Target, the phosphohistidine phosphatase SixA from Pseudomonadota: MLLGIETAMSRELLILRHGKSDWDGKVAGDFDRPLAKRGRKAVKRMGCWLCEQKLLPDRILSSPALRAEQTALGLCRKAGLSEELIFWREAIYQADVGTLLKVLAESDPGATRVMIVGHNPGCEELVVHLTGQLIPVEPQAPALPTAALAHLAMPDDWARLERGCARLLTLVRPRELE

Starting minibinder, 71 residues: MSIREVLEAARNREELREAWFSWVAENVGDEELRALLIAAGKAELEGDPDPDYEDMLSLYRRVARAYYASR

Structure prediction before any mutation:
Amino acid sequence: MLLGIETAMSRELLILRHGKSDWDGKVAGDFDRPLAKRGRKAVKRMGCWLCEQKLLPDRILSSPALRAEQTALGLCRKAGLSEELIFWREAIYQADVGTLLKVLAESDPGATRVMIVGHNPGCEELVVHLTGQLIPVEPQAPALPTAALAHLAMPDDWARLERGCARLLTLVRPRELE
Amino acid sequence: MSIREVLEAARNREELREAWFSWVAENVGDEELRALLIAAGKAELEGDPDPDYEDMLSLYRRVARAYYASR
């Protein structure tokens, strides 16, 4: 029984909430709500940070909602990543945890660092589910603000994502990056 | 209408504020939870971050879950 822990944590997950959206009243509906200027800047900052930290994903699963699309594309452009790494998953739009887990379970077994670009509350609750952490009784700060990224060490099987199966390595907010 | 539906329909901060307080007043019967949601919503909507409907929905879920977990 040699240390299944090391082989069990061979994958990584980056959970990225889309950047700050624009409230412009000209949109047809929520799906078409674009990023605000601040959101676009935050996405570029996060892309730069990922490159500097050598944390670039080999697969990106993104909601096709406009604000998430612009986040994924803007991040790829800044980080020098091919857009071919992006797989659009309509199911991520406004998804709950169960749906997000199904999306992850469909990942190519060869994918070692997967990024998901999605929405709250689903993204926030996915972090809570995977890490097994309790929601704090003190509602002092949002767990995953726009353009924030949670970096998790994951088990070596995308299909077996039980509560508490992952370890939170870091949580980064764009305002913490200059 | 669900809290998601009323919050999603808001098109600016003023509409978001109105949607939150109206829905909470009309749909949350538990007096202690209602008071917690009113206070949390006031803090978030009067704060600096300029929340959108996803932020408010997350706030609702966090407050409600913490409240029921404490019982």

The site centres on a polar, positively charged pocket formed by target R17, H18, R67, H119 and N120. Around it lie target K20, W23, D30 and Q94, the acidic E124 and E125, and the P139–T146 loop. The binder engages mainly through helix 4 and the preceding loop. Below, residues belong to the binder unless marked as the target's.

All structures and binding outcomes here are predicted, not measured. Each trial mutates the template, meaning the best design so far, and is compared with it. Mutations carry forward only where stated.

Trial 1 is E8->N + A10->R + V63->I, and computed binding goes down. In helix 1, N8 still rests against target D30 but loses the glutamate's hydrogen bond to target Q94. Positions 10 and 63 make little contact in either form, while L16 and D52 stop packing against target W23.

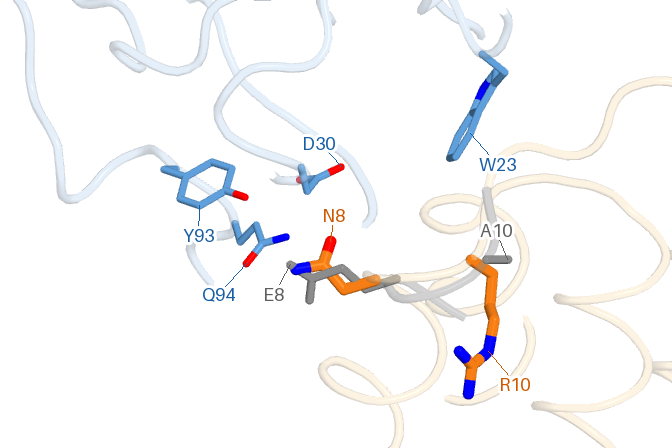
E8->N + A10->R near target W23, D30 and Q94, with old side chains gray, new ones orange and target residues blue. The close-ups each come from a single predicted structure, whose polar contacts are dashed; the discussion ignores those that don't recur across predictions.

With N12->S + E44->M + Y53->W in trial 2, computed binding goes up. In helix 3, M44 reaches target Q140, where glutamate had no stable partner. In helix 4, W53 keeps the tyrosine's hydrogen bond and packing with target D30, but not its bonds to target R67 and Q94. Added nonpolar surface may compensate; position 12 stays peripheral. This becomes the template.

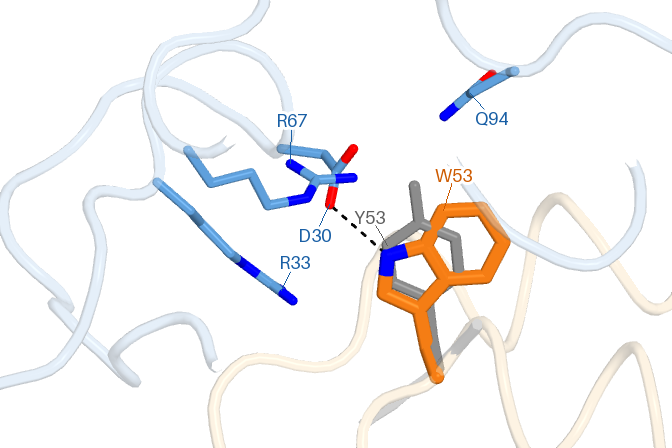
Y53->W among target D30, R33, R67 and Q94.

Trial 3, M44->T + E54->S, sends computed binding far down. E54, in helix 4, forms salt bridges with target R17 and R67 and hydrogen bonds with target H18 and H119, perhaps mimicking phosphate. Short, neutral serine manages only a hydrogen bond to target R17 and packing against target N120. That loss probably outweighs T44's new bond to the target Q140 backbone.

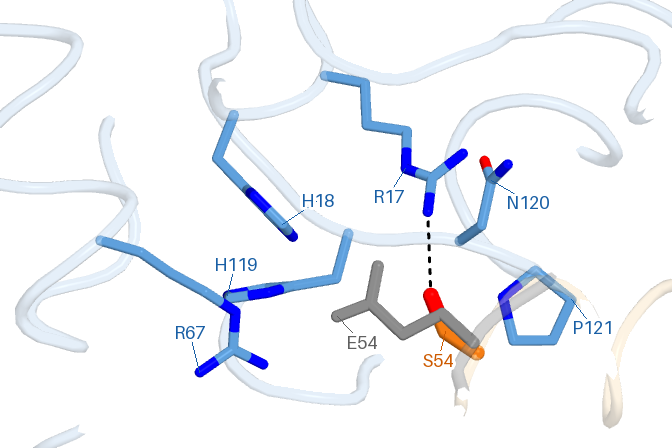
E54->S among target R17, H18, R67 and H119.

R13->K + E54->K, in trial 4, lowers computed binding sharply. No reliable complex is predicted. R13 only grazed target W23, so the likelier cause is a positive charge at position 54 facing the target's arginines.

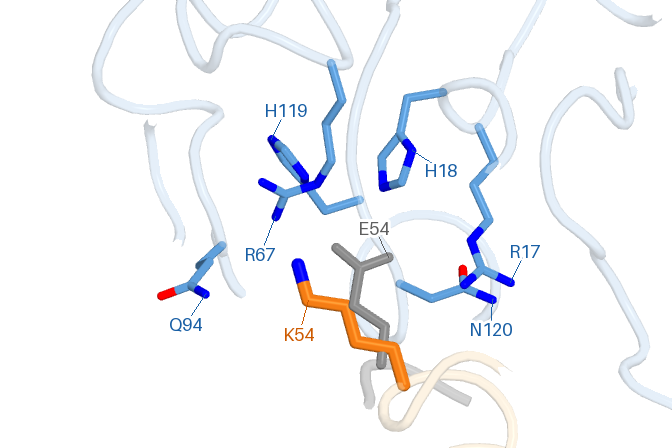
E54->K with target R17, H18, R67 and H119.

In trial 5, R11->K + D55->G, computed binding falls steeply, and the binder's placement becomes uncertain. D55 paired with target R17 and lay against target P142. Glycine cannot replace that side chain and may loosen helix 4, whereas the loop mutation at 11 preserves charge.

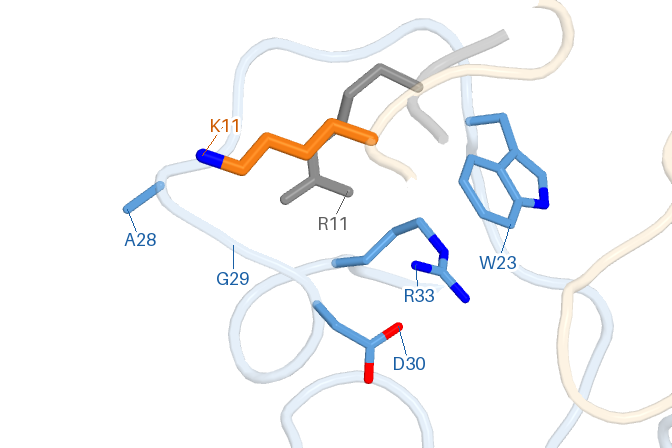
R11->K near target W23, D30 and R33.

Trial 6 makes L16->K + R62->Y + R65->T, and computed binding declines. Position 16 in helix 2 leaves target W23, and helix 4 loses its salt bridges to target E124 and E125. The binder shifts and Y62 settles against target L134, P136 and V137, apparently too little in return.

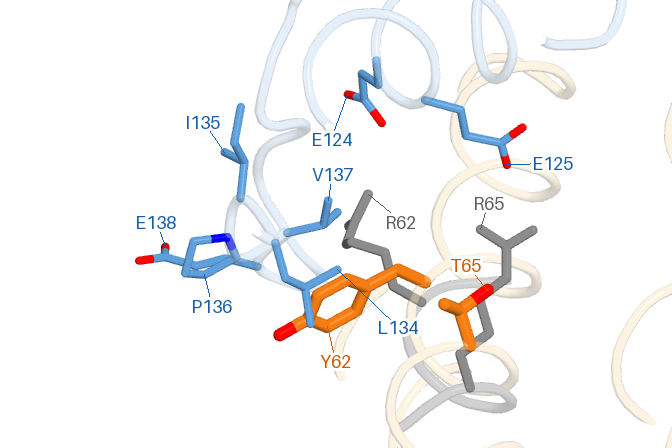
R62->Y + R65->T beside target E124, E125 and L134–E138.

For W53->R + D55->E, trial 7, computed binding goes far down. R53 gains a salt bridge with target D30 but sits near the like-charged target R33. E55 still pairs with target R17 but no longer packs against target P142. Repulsion, the longer acid or both could be responsible.

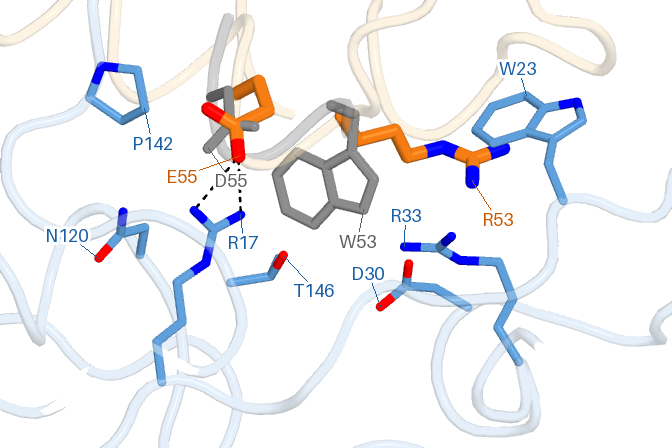
W53->R + D55->E with target R17, D30, R33 and P142.

For R13->E + P51->K, trial 8, computed binding goes far up. E13 in helix 2 lies against target W23, which arginine only brushed. In the loop, where proline made little contact, K51 packs against target P142 and hydrogen bonds through its backbone to target K20. D48 gains a backbone bond with target Q140, so removing proline may let the loop settle. Both mutations enter the template.

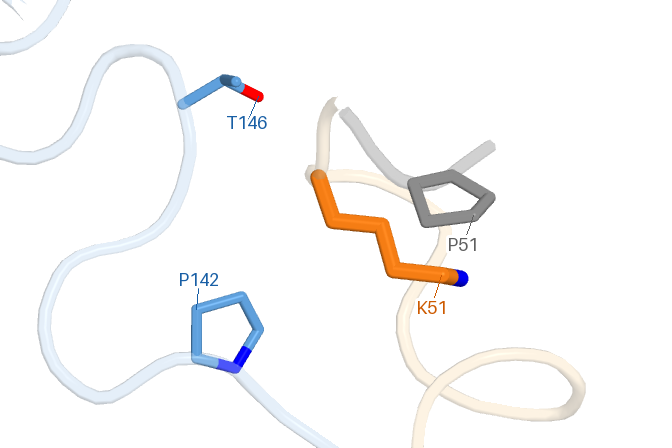
P51->K near target P142 and T146, with the old binder laid onto the new pose.

Trial 9, A43->I + R62->K + R65->Q, brings a large drop in computed binding. Position 43 in helix 3 moves from target P139 to target Q140. K62 trades packing against target V137 for a salt bridge with target E124, while neutral Q65 loses the bridge to target E125. E13 also stops packing against target W23.

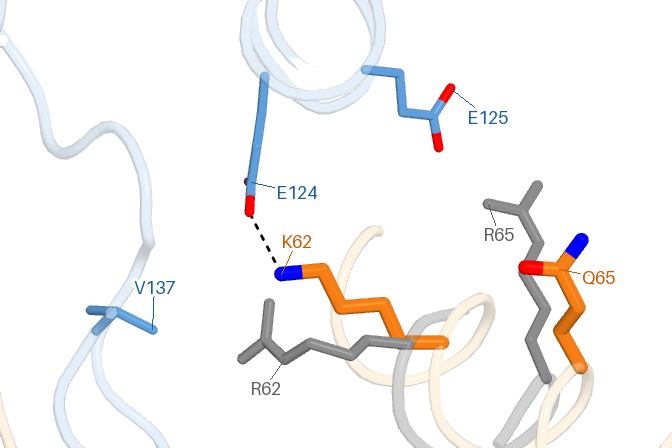
R62->K + R65->Q beside target E124, E125 and V137.

R4->H + S58->A, in trial 10, raises computed binding. H4 in helix 1 hydrogen bonds to target Q94, which arginine hardly reached. A58 in helix 4 rests on target P121 as serine did, and its methyl group may suit that nonpolar ring better. Neither effect is isolated, and both mutations join the template.

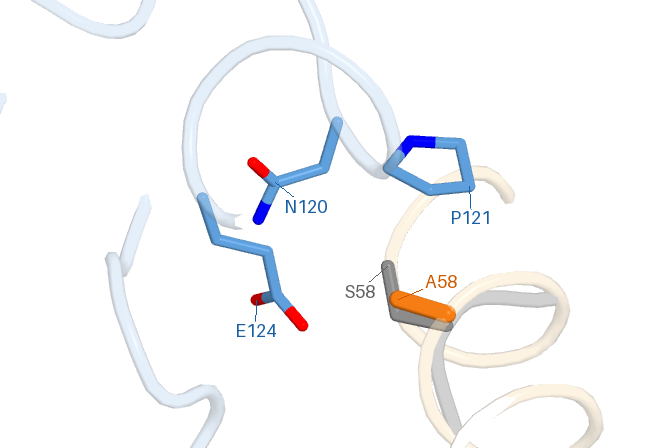
S58->A beside target N120, P121 and E124.

Trial 11 is E13->W + L16->N, and computed binding falls a long way. E13 had a salt bridge with target K20 and a hydrogen bond to target W23, against which both original residues packed. The replacements only skim that tryptophan, suggesting that helix 2 loses its hold.

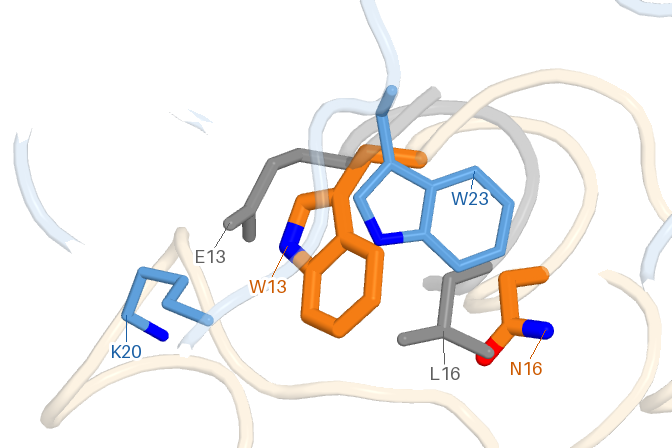
E13->W + L16->N near target K20 and W23.

With M44->A + D52->Q + D55->E in trial 12, computed binding drops heavily, leaving no dependable pose. Loop residue D52 bridged target R33 and R67, which neutral glutamine cannot do. Alanine also lacks the reach of M44 toward target A141 and P142, and the acid at 55 lengthens, so the cause may be shared.

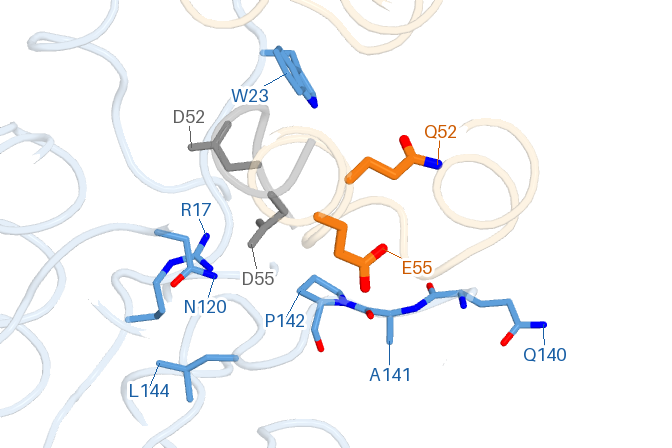
D52->Q + D55->E near target R17, W23 and N120, with the variant laid onto the template's pose.

E8->L + R62->V takes computed binding far down in trial 13. Leucine removes a like charge beside target D30, but positions 8 and 4 both lose their hydrogen bonds to target Q94. Valine gives up the salt bridge to target E124. These polar links seem to matter more than the relieved repulsion.

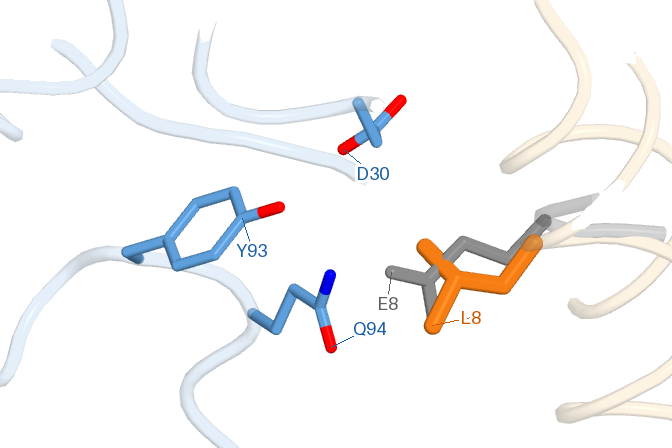
E8->L beside target D30, Y93 and Q94.

In trial 14, A40->V + R61->Y, computed binding goes down. Y61 in helix 4 still covers target P121 but cannot form the salt bridge with target E125, a plausible cause. Position 40 in helix 3 loses only a faint contact, though nearby A43 also comes off target P139.

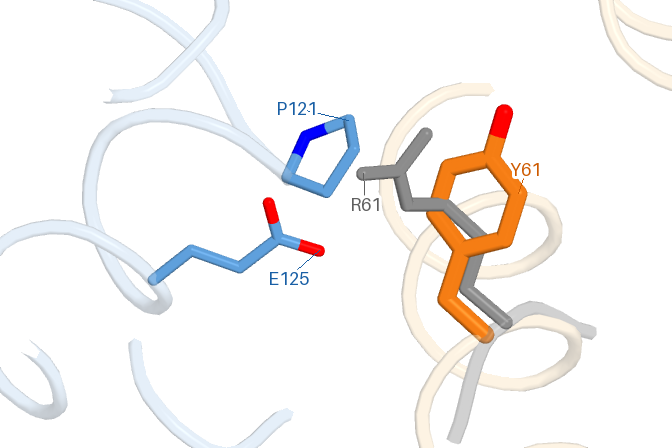
R61->Y beside target P121 and E125.

Trial 15 combines E8->M + A43->T + D55->E, and computed binding is much lower. M8 touches target Q94 without hydrogen bonding, T43 shifts from target P139 to target Q140, and M44 leaves target A141 and P142. E55 keeps the aspartate's main partners, so its own contacts do not explain the drop.

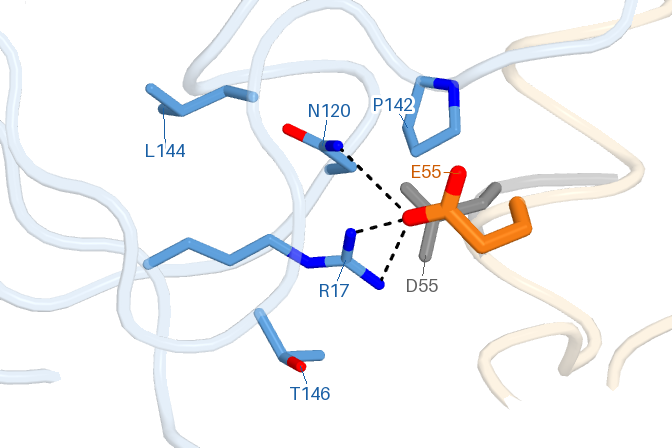
D55->E among target R17, N120 and P142.

After M44->R + D55->K in trial 16, computed binding plunges, and the binder cannot be placed reliably. Lysine would put a positive charge beside target R17, and arginine a charged group where methionine met the nonpolar target A141 and P142. Either could disrupt the fit.

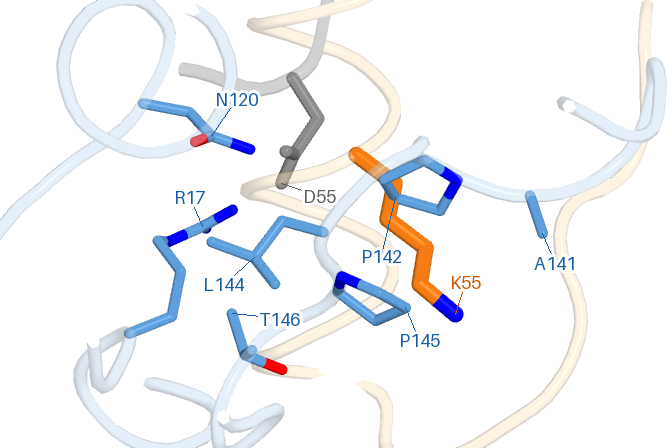
D55->K near target R17, N120 and P142, with the variant laid onto the template's pose.

Trial 17, A43->G + D50->S, greatly reduces computed binding. Glycine removes the methyl group that met target P139. In the loop, S50 bonds through its backbone to target K20 but loses the salt bridge with target R38 and the backbone bonds to target T146, probably a poor exchange.

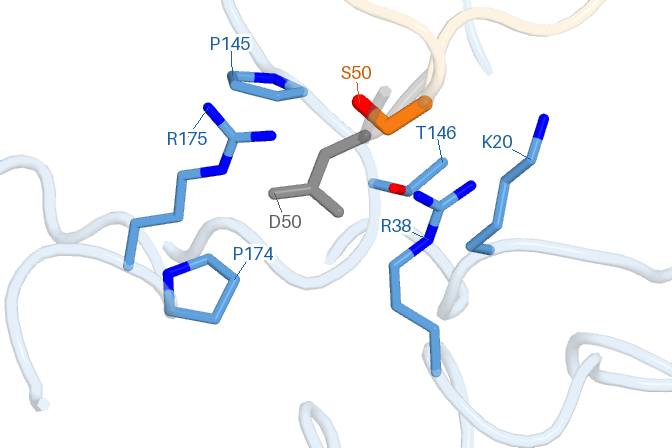
D50->S among target K20, R38 and T146.

With S12->F + A40->I + P49->W in trial 18, computed binding goes far down. No trustworthy pose emerges, so contacts cannot show why. P49 lay against target R38, with its backbone bonded to target K20. Tryptophan may distort that loop, though added bulk at the marginal positions 12 and 40 could contribute.

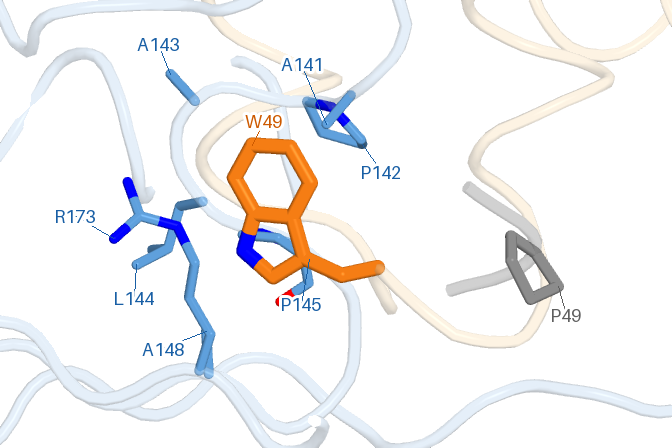
P49->W near target A141–P145 and R173, with the variant laid onto the template's pose.

The best design is the template from trial 10, with computed binding far above the start. It carries R4->H + N12->S + R13->E + E44->M + P51->K + Y53->W + S58->A.

Its sequence: MSIHEVLEAARSEEELREAWFSWVAENVGDEELRALLIAAGKAMLEGDPDKDWEDMLALYRRVARAYYASR

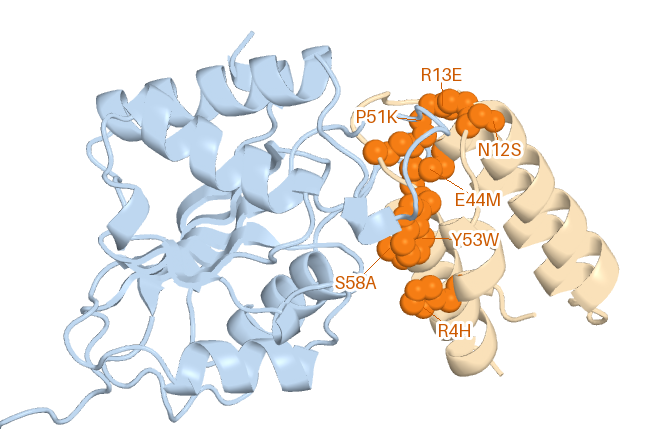
The final complex, with the target pale blue, the binder pale orange and side chains that differ from the start as orange spheres.

The predictions favor an acidic centre: E54 between target R17 and R67, D55 at target R17, D52 at target R33 and R67, and D50 at target R38. Further along helix 4, they favor arginines at 61, 62 and 65 facing target E124 and E125. Support comes from E13 and L16 on target W23, W53 on target D30, and hydrogen bonds from H4 and E8 to target Q94. Small A43 and A58 and longer M44 and K51 cover the target's prolines.

Every trial changes several residues, so these individual preferences are inferences. On that basis, the predictions argue against neutralizing or reversing the central acids, lengthening D55, removing helix 4's positive charges, or giving up the packing against target W23 and P139.